# A helical minibinder against a sponge death domain-containing protein

The surface this binder covers is mostly helical: a hydrophobic patch bordered by acidic and polar side chains, extending to a stretch near the target's C-terminus. The target is a death domain-containing protein from Amphimedon queenslandica, and the sequence used may be just one domain of it.

Target sequence: DVELNPGPMIDDRPDISLLIQWLEPLVDWKPFGLCLVGMEEHDILKIEQEQAKIEDRKLALYSKWLSVNPKATWRDIIDVLTRLNQNKLAQDIKDHIYSDAASTMSSLSPKTSCSD

Starting binder, 66 residues: NNESPEEREERRRRFRRFARLLRLRLRLILKLKYLRAQGKTGSAEFKAAKRRYRRVSAEAARLQNQ

Predicted structure:
């Protein structure tokens, strides 16, 4: 039973499209980005200079973070939001994880294998 | 750094395409999730959406690595 019930996906690597969807309410993207392991202030400043719309700034942030942190997880996101007192958003993401079939969407990601 | 204005504009164009692909990818994820919930994983619609999802995901990954 335990082996057939995969644990919560909180320690799974975040899918970038789900980051777009689930962090849509995030407004204060710079403090959030500065708390993410692997992100440096110069990264944040470059993103801010290059992108005008908050949606594009957040996307560039997620893309950079995922590229520099191979151990990135949803737990990291939730912990940062909690530290920043974004507790409603942190809880919303927990709720998405536990009630959603997002683990099914992870199996739809491109594979390294040659199979379709 | 030593990026020309033309190189910066090309990089910006690639990022805009990347963003469009990821928004399309999200719509495909939601479509696949809906069809799976309806028990339609064997349907032509599901299979076509899954093929498109794989192609869009691969192209987005290429743009991210440039």
């Amino acid at each position: 039973d335990v082996e057939l019930n995969p644990g919560p996906m909180i320690d799974d690597r975040p899918d970038i499209s789900l980051l777009i969807q689930w962090l849509e309410p995030l407004v204060d993207w710079k403090p959030f980005g500065l708390c993410l392991v692997g992100m440096e202030e110069h990264d944040i400043l470059k993103i801010e200079q290059e992108q005008a719309k908050i949606e594009d700034r957040k996307l560039a942030l997620y893309s950079k973070w995922l590229s520099v942190n191979p151990k990135a997880t949803w737990r990291d996101i939730i912990d940062v939001l909690t530290r920043l007192n974004q507790n409603k958003l942190a809880q919303d993401i927990k709720d998405h994880i536990y009630s959603d079939a997002a683990s099914t969407m992870s199996s739809l990601s491109p594979k390294t294998s040659c199979s379709d | 750094n030593n990026e020309s204005p033309e190189e910066r504009e090309e990089r910006r164009r690639r990022f805009r395409r990347f963003a469009r692909l990821l928004r399309l990818r999200l719509r495909l994820i939601l479509k696949l999730k809906y069809l799976r919930a309806q028990g339609k994983t064997g349907s032509a619609e599901f299979k076509a959406a899954k093929r498109r999802y794989r192609r869009v995901s691969a192209e987005a990954a290429r743009l991210q690595n440039q």

All structures and outcomes here are computed, with each replacement's effect inferred from a predicted complex rather than measured.

The binder meets the target mainly through its first helix. Each design makes one replacement in the baseline, the best binder sequence so far.

## Design 1: Phe15 to Met

Changing Phe15 to Met makes predicted affinity far lower. In the first helix, the phenyl ring rests against the target's Gln51, Asp56, Leu59 and Ala60; with methionine, the binder cannot be placed reliably. A flexible chain probably cannot stand in for that broad, rigid ring, and Phe15 stays.

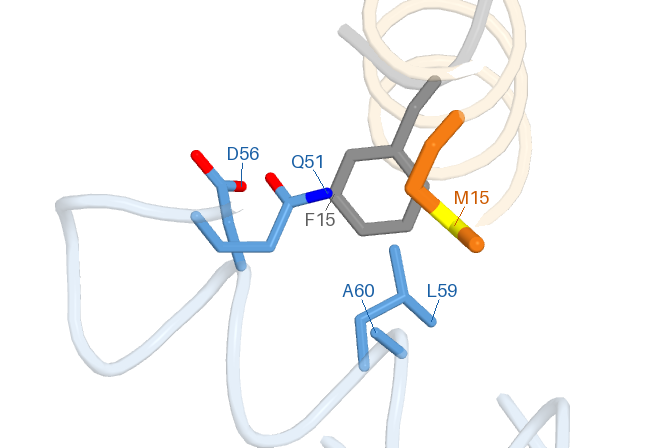
Phe15 to Met, with the old side chain gray, the new one orange, and target residues Gln51, Asp56, Leu59 and Ala60 blue. Here and below, any dashes link polar atoms that lie close in one sampled model; the text follows the consensus of the predictions, so the two can differ.

## Design 2: Lys50 to Tyr

With Lys50 to Tyr, predicted affinity is higher. The lysine, in the second helix, has no lasting partner on the target, whereas tyrosine lies against target Leu108, Ser109 and Pro110. The binder's Phe46 also gains contact with target Leu108 and Pro110, suggesting that the two rings form a shared nonpolar surface for this segment. This design becomes the baseline.

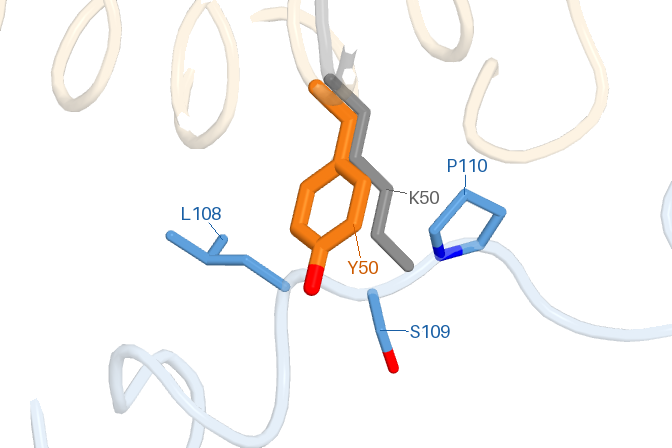
Lys50 to Tyr, beside target Leu108, Ser109 and Pro110.

## Design 3: Arg36 to Glu

Predicted affinity is much lower for Arg36 to Glu. Late in the first helix, arginine touches target Ser103, Ser107 and Leu108 and hydrogen-bonds to Ser107. Glutamate keeps only the hydrogen bond, and the binder's Leu26, Phe46 and Tyr50 lose some contact too. Arginine's long side chain seems to supply packing that a hydrogen bond cannot replace, and it remains in the baseline.

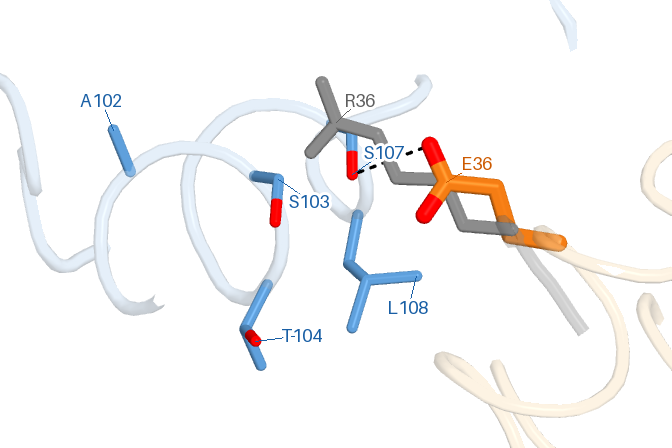
Arg36 to Glu, with target Ser103, Ser107 and Leu108.

## Design 4: Leu32 to Lys

The replacement Leu32 to Lys lowers predicted affinity and is discarded. This first-helix leucine meets target Leu108, but lysine finds no stable contact. The binder shifts, its Arg36 loses the hydrogen bond to target Ser107, and its Phe46 leaves target Leu108 and Pro110. A charge likely disrupts this small hydrophobic cluster.

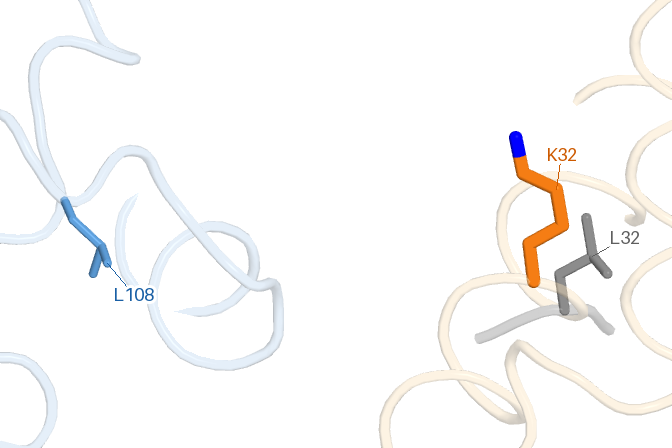
Leu32 to Lys, next to target Leu108.

## Design 5: Lys33 to Leu

Lys33 to Leu gives far lower predicted affinity. The first helix gives up a salt bridge to target Asp100, and leucine touches target Thr104 instead, as does the binder's Arg36. These new contacts apparently do not make up for the charge pair, so lysine is retained.

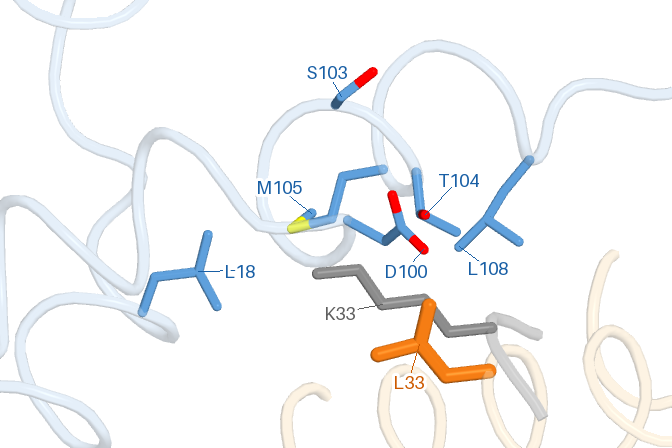
Lys33 to Leu, near target Asp100 and Thr104.

## Design 6: Arg23 to Trp

For Arg23 to Trp, predicted affinity is lower than the baseline's. This first-helix position trades a salt bridge with target Asp56 for nonpolar contact with target Ile20. Matching the acidic border appears to be worth more than adding hydrophobic bulk here. Arg23 stays.

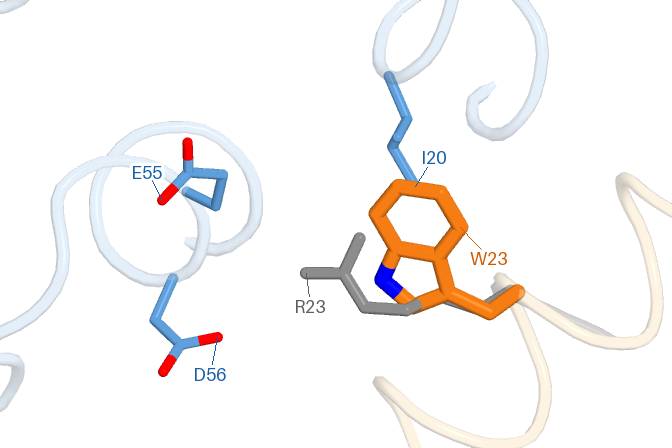
Arg23 to Trp, with target Ile20, Glu55 and Asp56.

## Design 7: Leu30 to Ser

Changing Leu30 to Ser sharply lowers predicted affinity, so leucine is kept. It only grazes target Gln21, and serine makes no lasting contact, which alone explains little. However, the binder's Phe18 also leaves target Ser63, and its Leu22 loses a backbone hydrogen bond to target Ser17, while its Leu26 gains target Ile20. Serine, a poorer helix former, may unsettle the first helix.

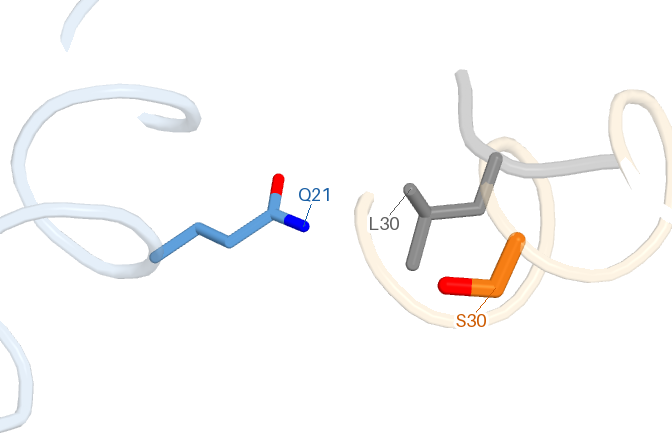
Leu30 to Ser, beside target Gln21.

## Design 8: Leu26 to His

Predicted affinity is far lower with Leu26 to His. Midway along the first helix, leucine nestles against target Ser17 and Gln21; histidine leaves the binding arrangement uncertain. Although these target residues are polar, a flat, polar ring may fit them less well than an aliphatic chain. The baseline stands.

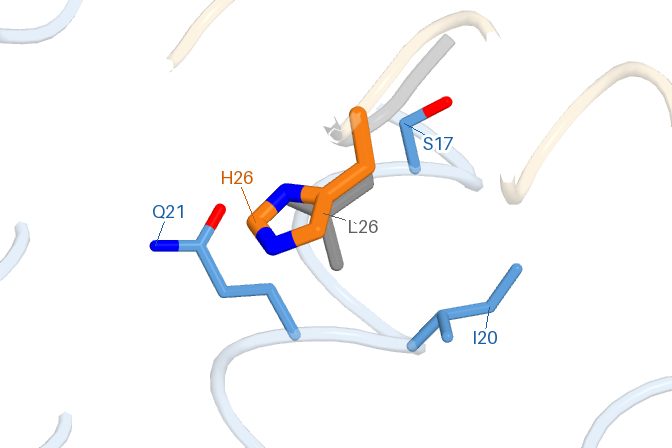
Leu26 to His, facing target Ser17, Ile20 and Gln21.

## Design 9: Gly42 to Asn

Gly42 to Asn leaves predicted affinity essentially unchanged. The position lies in the loop between the binder's helices, where neither residue holds on to the target. Both suit turns, which may explain the tolerance. The baseline keeps glycine.

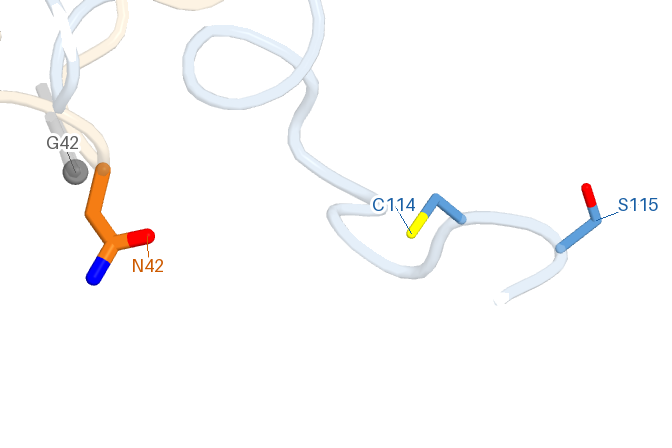
Gly42 to Asn, with target Cys114 and Ser115.

## Design 10: Leu26 to Asn

The replacement Leu26 to Asn yields much lower predicted affinity and is dropped. Leucine's fit against target Ser17 and Gln21 again gives way to a complex that cannot be modelled with confidence. Asparagine could in principle hydrogen-bond to these residues, but the lost nonpolar surface probably matters more.

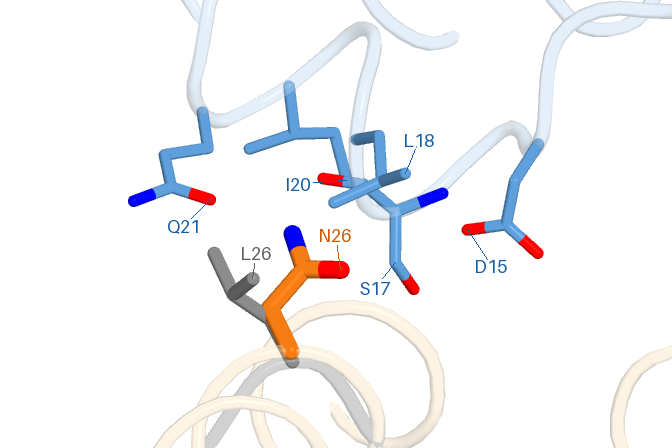
Leu26 to Asn, laid onto the baseline's pose, near target Ser17, Ile20 and Gln21.

## Design 11: Arg12 to Leu

Predicted affinity is higher for Arg12 to Leu. Early in the first helix, arginine merely brushes target Glu50. Leucine settles against that glutamate, and the binder's Arg8 forms a new salt bridge to it. Leucine plausibly covers the glutamate's carbon chain while leaving its charged tip to a better-placed arginine. Leu12 joins Tyr50 in the baseline.

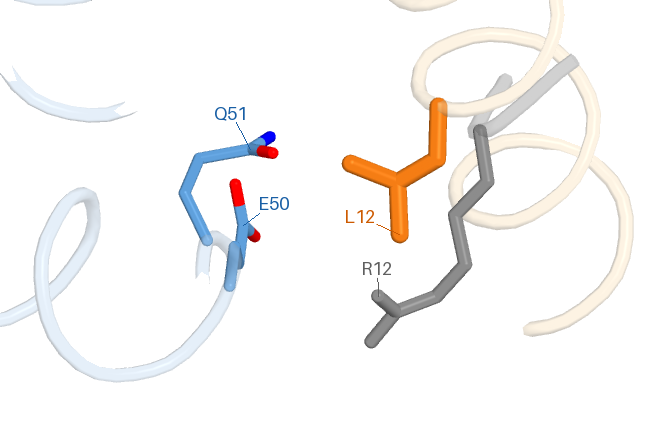
Arg12 to Leu, beside target Glu50 and Gln51.

## Design 12: Leu26 to Tyr

With Leu26 to Tyr, predicted affinity is far lower. Tyrosine keeps the contact with target Gln21 but loses target Ser17, even as the binder's Phe15 and Leu22 gain contacts elsewhere. Histidine, asparagine and tyrosine differ in size, yet all add polarity and alter the shape, suggesting that this site prefers leucine's aliphatic form. Leu26 remains.

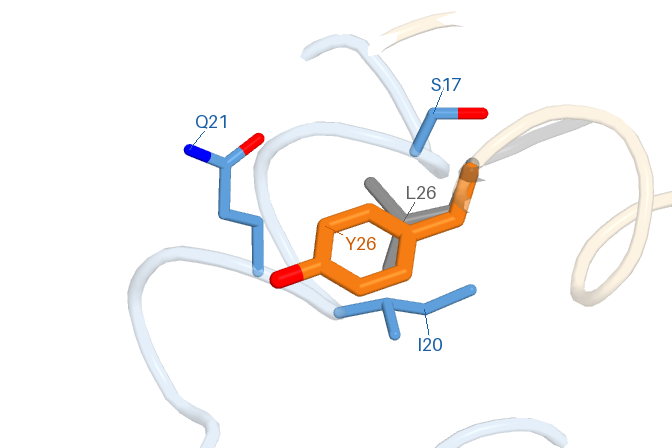
Leu26 to Tyr, with target Ser17, Ile20 and Gln21.

## Design 13: Arg11 to Trp

Changing Arg11 to Trp greatly lowers predicted affinity. This first-helix arginine forms a salt bridge with target Glu50, despite the nearby positive charge of target Lys46. With tryptophan, no dependable placement of the binder emerges. The lost charge pair, the added bulk or both may be responsible, and arginine is retained.

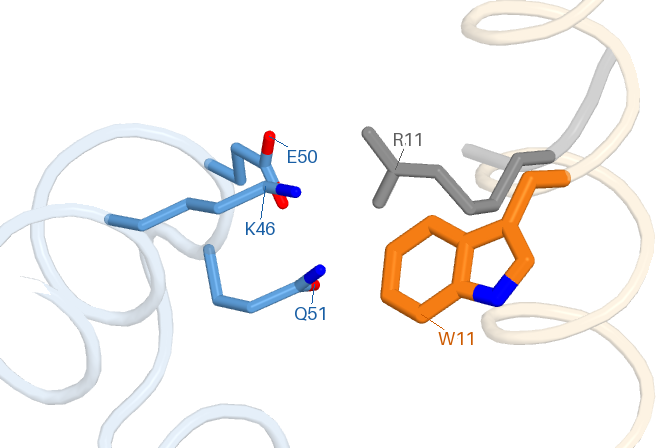
Arg11 to Trp, near target Lys46, Glu50 and Gln51.

## Design 14: Leu22 to Val

Leu22 to Val gives far higher predicted affinity. From the first helix, leucine reaches target Ile16 and Leu59. Valine gives up Leu59 but fits against target Ile16, Ser17 and Ile20, with a backbone hydrogen bond to Ser17. The binder's Arg23 also gains a hydrogen bond to the backbone of target Glu55, and its Leu26 reaches target Ile20.

Valine is generally a weaker helix former than leucine, but its shorter side chain may let the helix sit closer, benefiting its neighbours. Val22 is carried into the baseline.

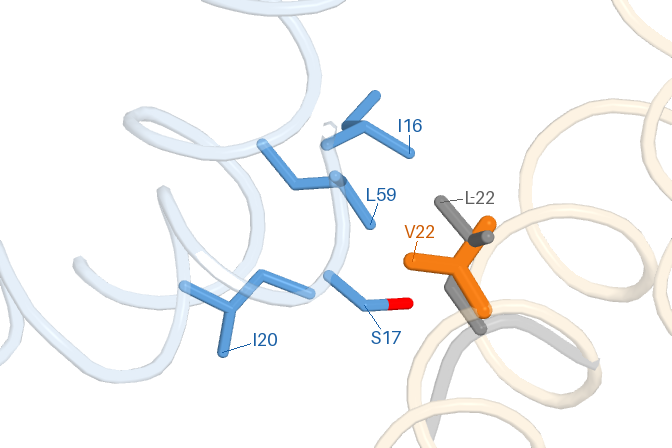
Leu22 to Val, among target Ile16, Ser17, Ile20 and Leu59.

## Design 15: Ile29 to Lys

Predicted affinity is much lower after Ile29 to Lys, and isoleucine stays. This first-helix residue lightly touches target Asp15 and Ser17. Lysine lies against target Met105 rather than pairing with the aspartate, and the binder's Leu26 loses target Ile20. These changes only partly explain so large an effect; placing a charge in a sheltered spot may add to the cost.

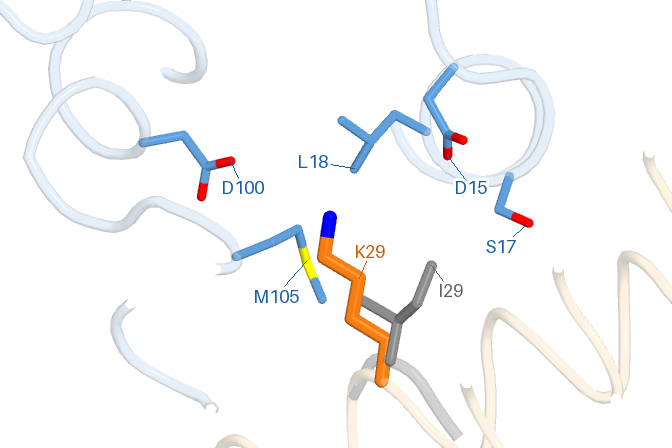
Ile29 to Lys, with target Asp15, Ser17 and Met105.

## Design 16: Arg25 to Tyr

For Arg25 to Tyr, predicted affinity is far lower. Arginine ties the first helix to the target through a salt bridge with Asp15 and a hydrogen bond with Ser17, while tyrosine only leans on target Ile16 and Ser17. The binder's Phe18 gains target Leu59, but its Val22 and Arg23 lose their hydrogen bonds and its Lys33 loses its salt bridge. Arg25 probably helps align this wider polar network, and it is kept.

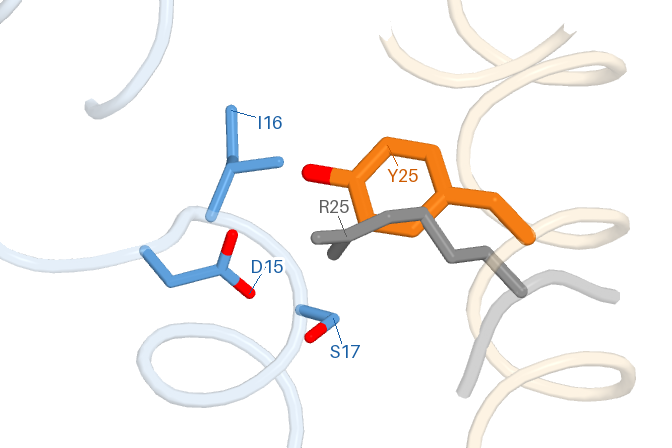
Arg25 to Tyr, beside target Asp15, Ile16 and Ser17.

## What this target wants from a binder

The best overall is design 14, which combines Lys50 to Tyr, Arg12 to Leu and Leu22 to Val. Its interface is modelled confidently, and its predicted affinity is far higher than the starting binder's.

Final binder: NNESPEEREERLRRFRRFARLVRLRLRLILKLKYLRAQGKTGSAEFKAAYRRYRRVSAEAARLQNQ

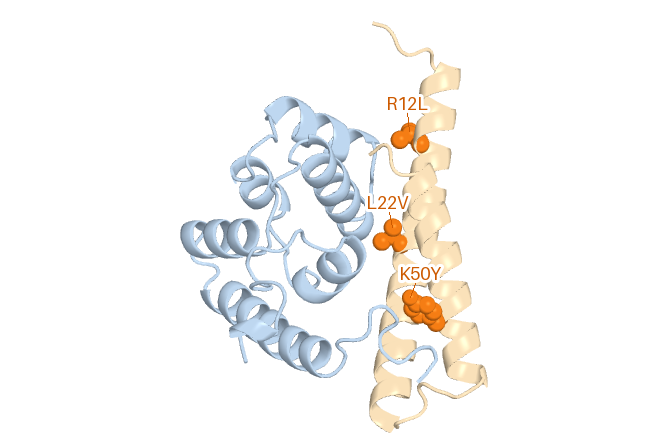
The whole final complex, with the target pale blue, the binder pale orange and the side chains that differ from the start as orange spheres.

The predictions favor a first helix with a closely fitted nonpolar face. That means an aromatic Phe15 against target Gln51, Leu59 and Ala60, a compact Val22 against target Ile16, Ser17 and Ile20, and an aliphatic Leu26 against target Ser17, Ile20 and Gln21.

Around that face, they favor positive binder side chains paired with the target's acids: Arg8 and Arg11 with Glu50, Arg23 with Asp56, Arg25 with Asp15, and Lys33 with Asp100. At binder position 12, where arginine forms no salt bridge, leucine does better. The binder's Leu32, Arg36 and Tyr50 are also preferred over the alternatives tried, although their earlier contacts around target Leu108 are not among the final model's steady ones, so their role is less certain.

The predictions argue against trading salt bridges for hydrophobic bulk, removing the ring at binder position 15, or putting polar or charged groups at binder positions 26, 29, 30 and 32, even where the existing side chain makes little direct contact.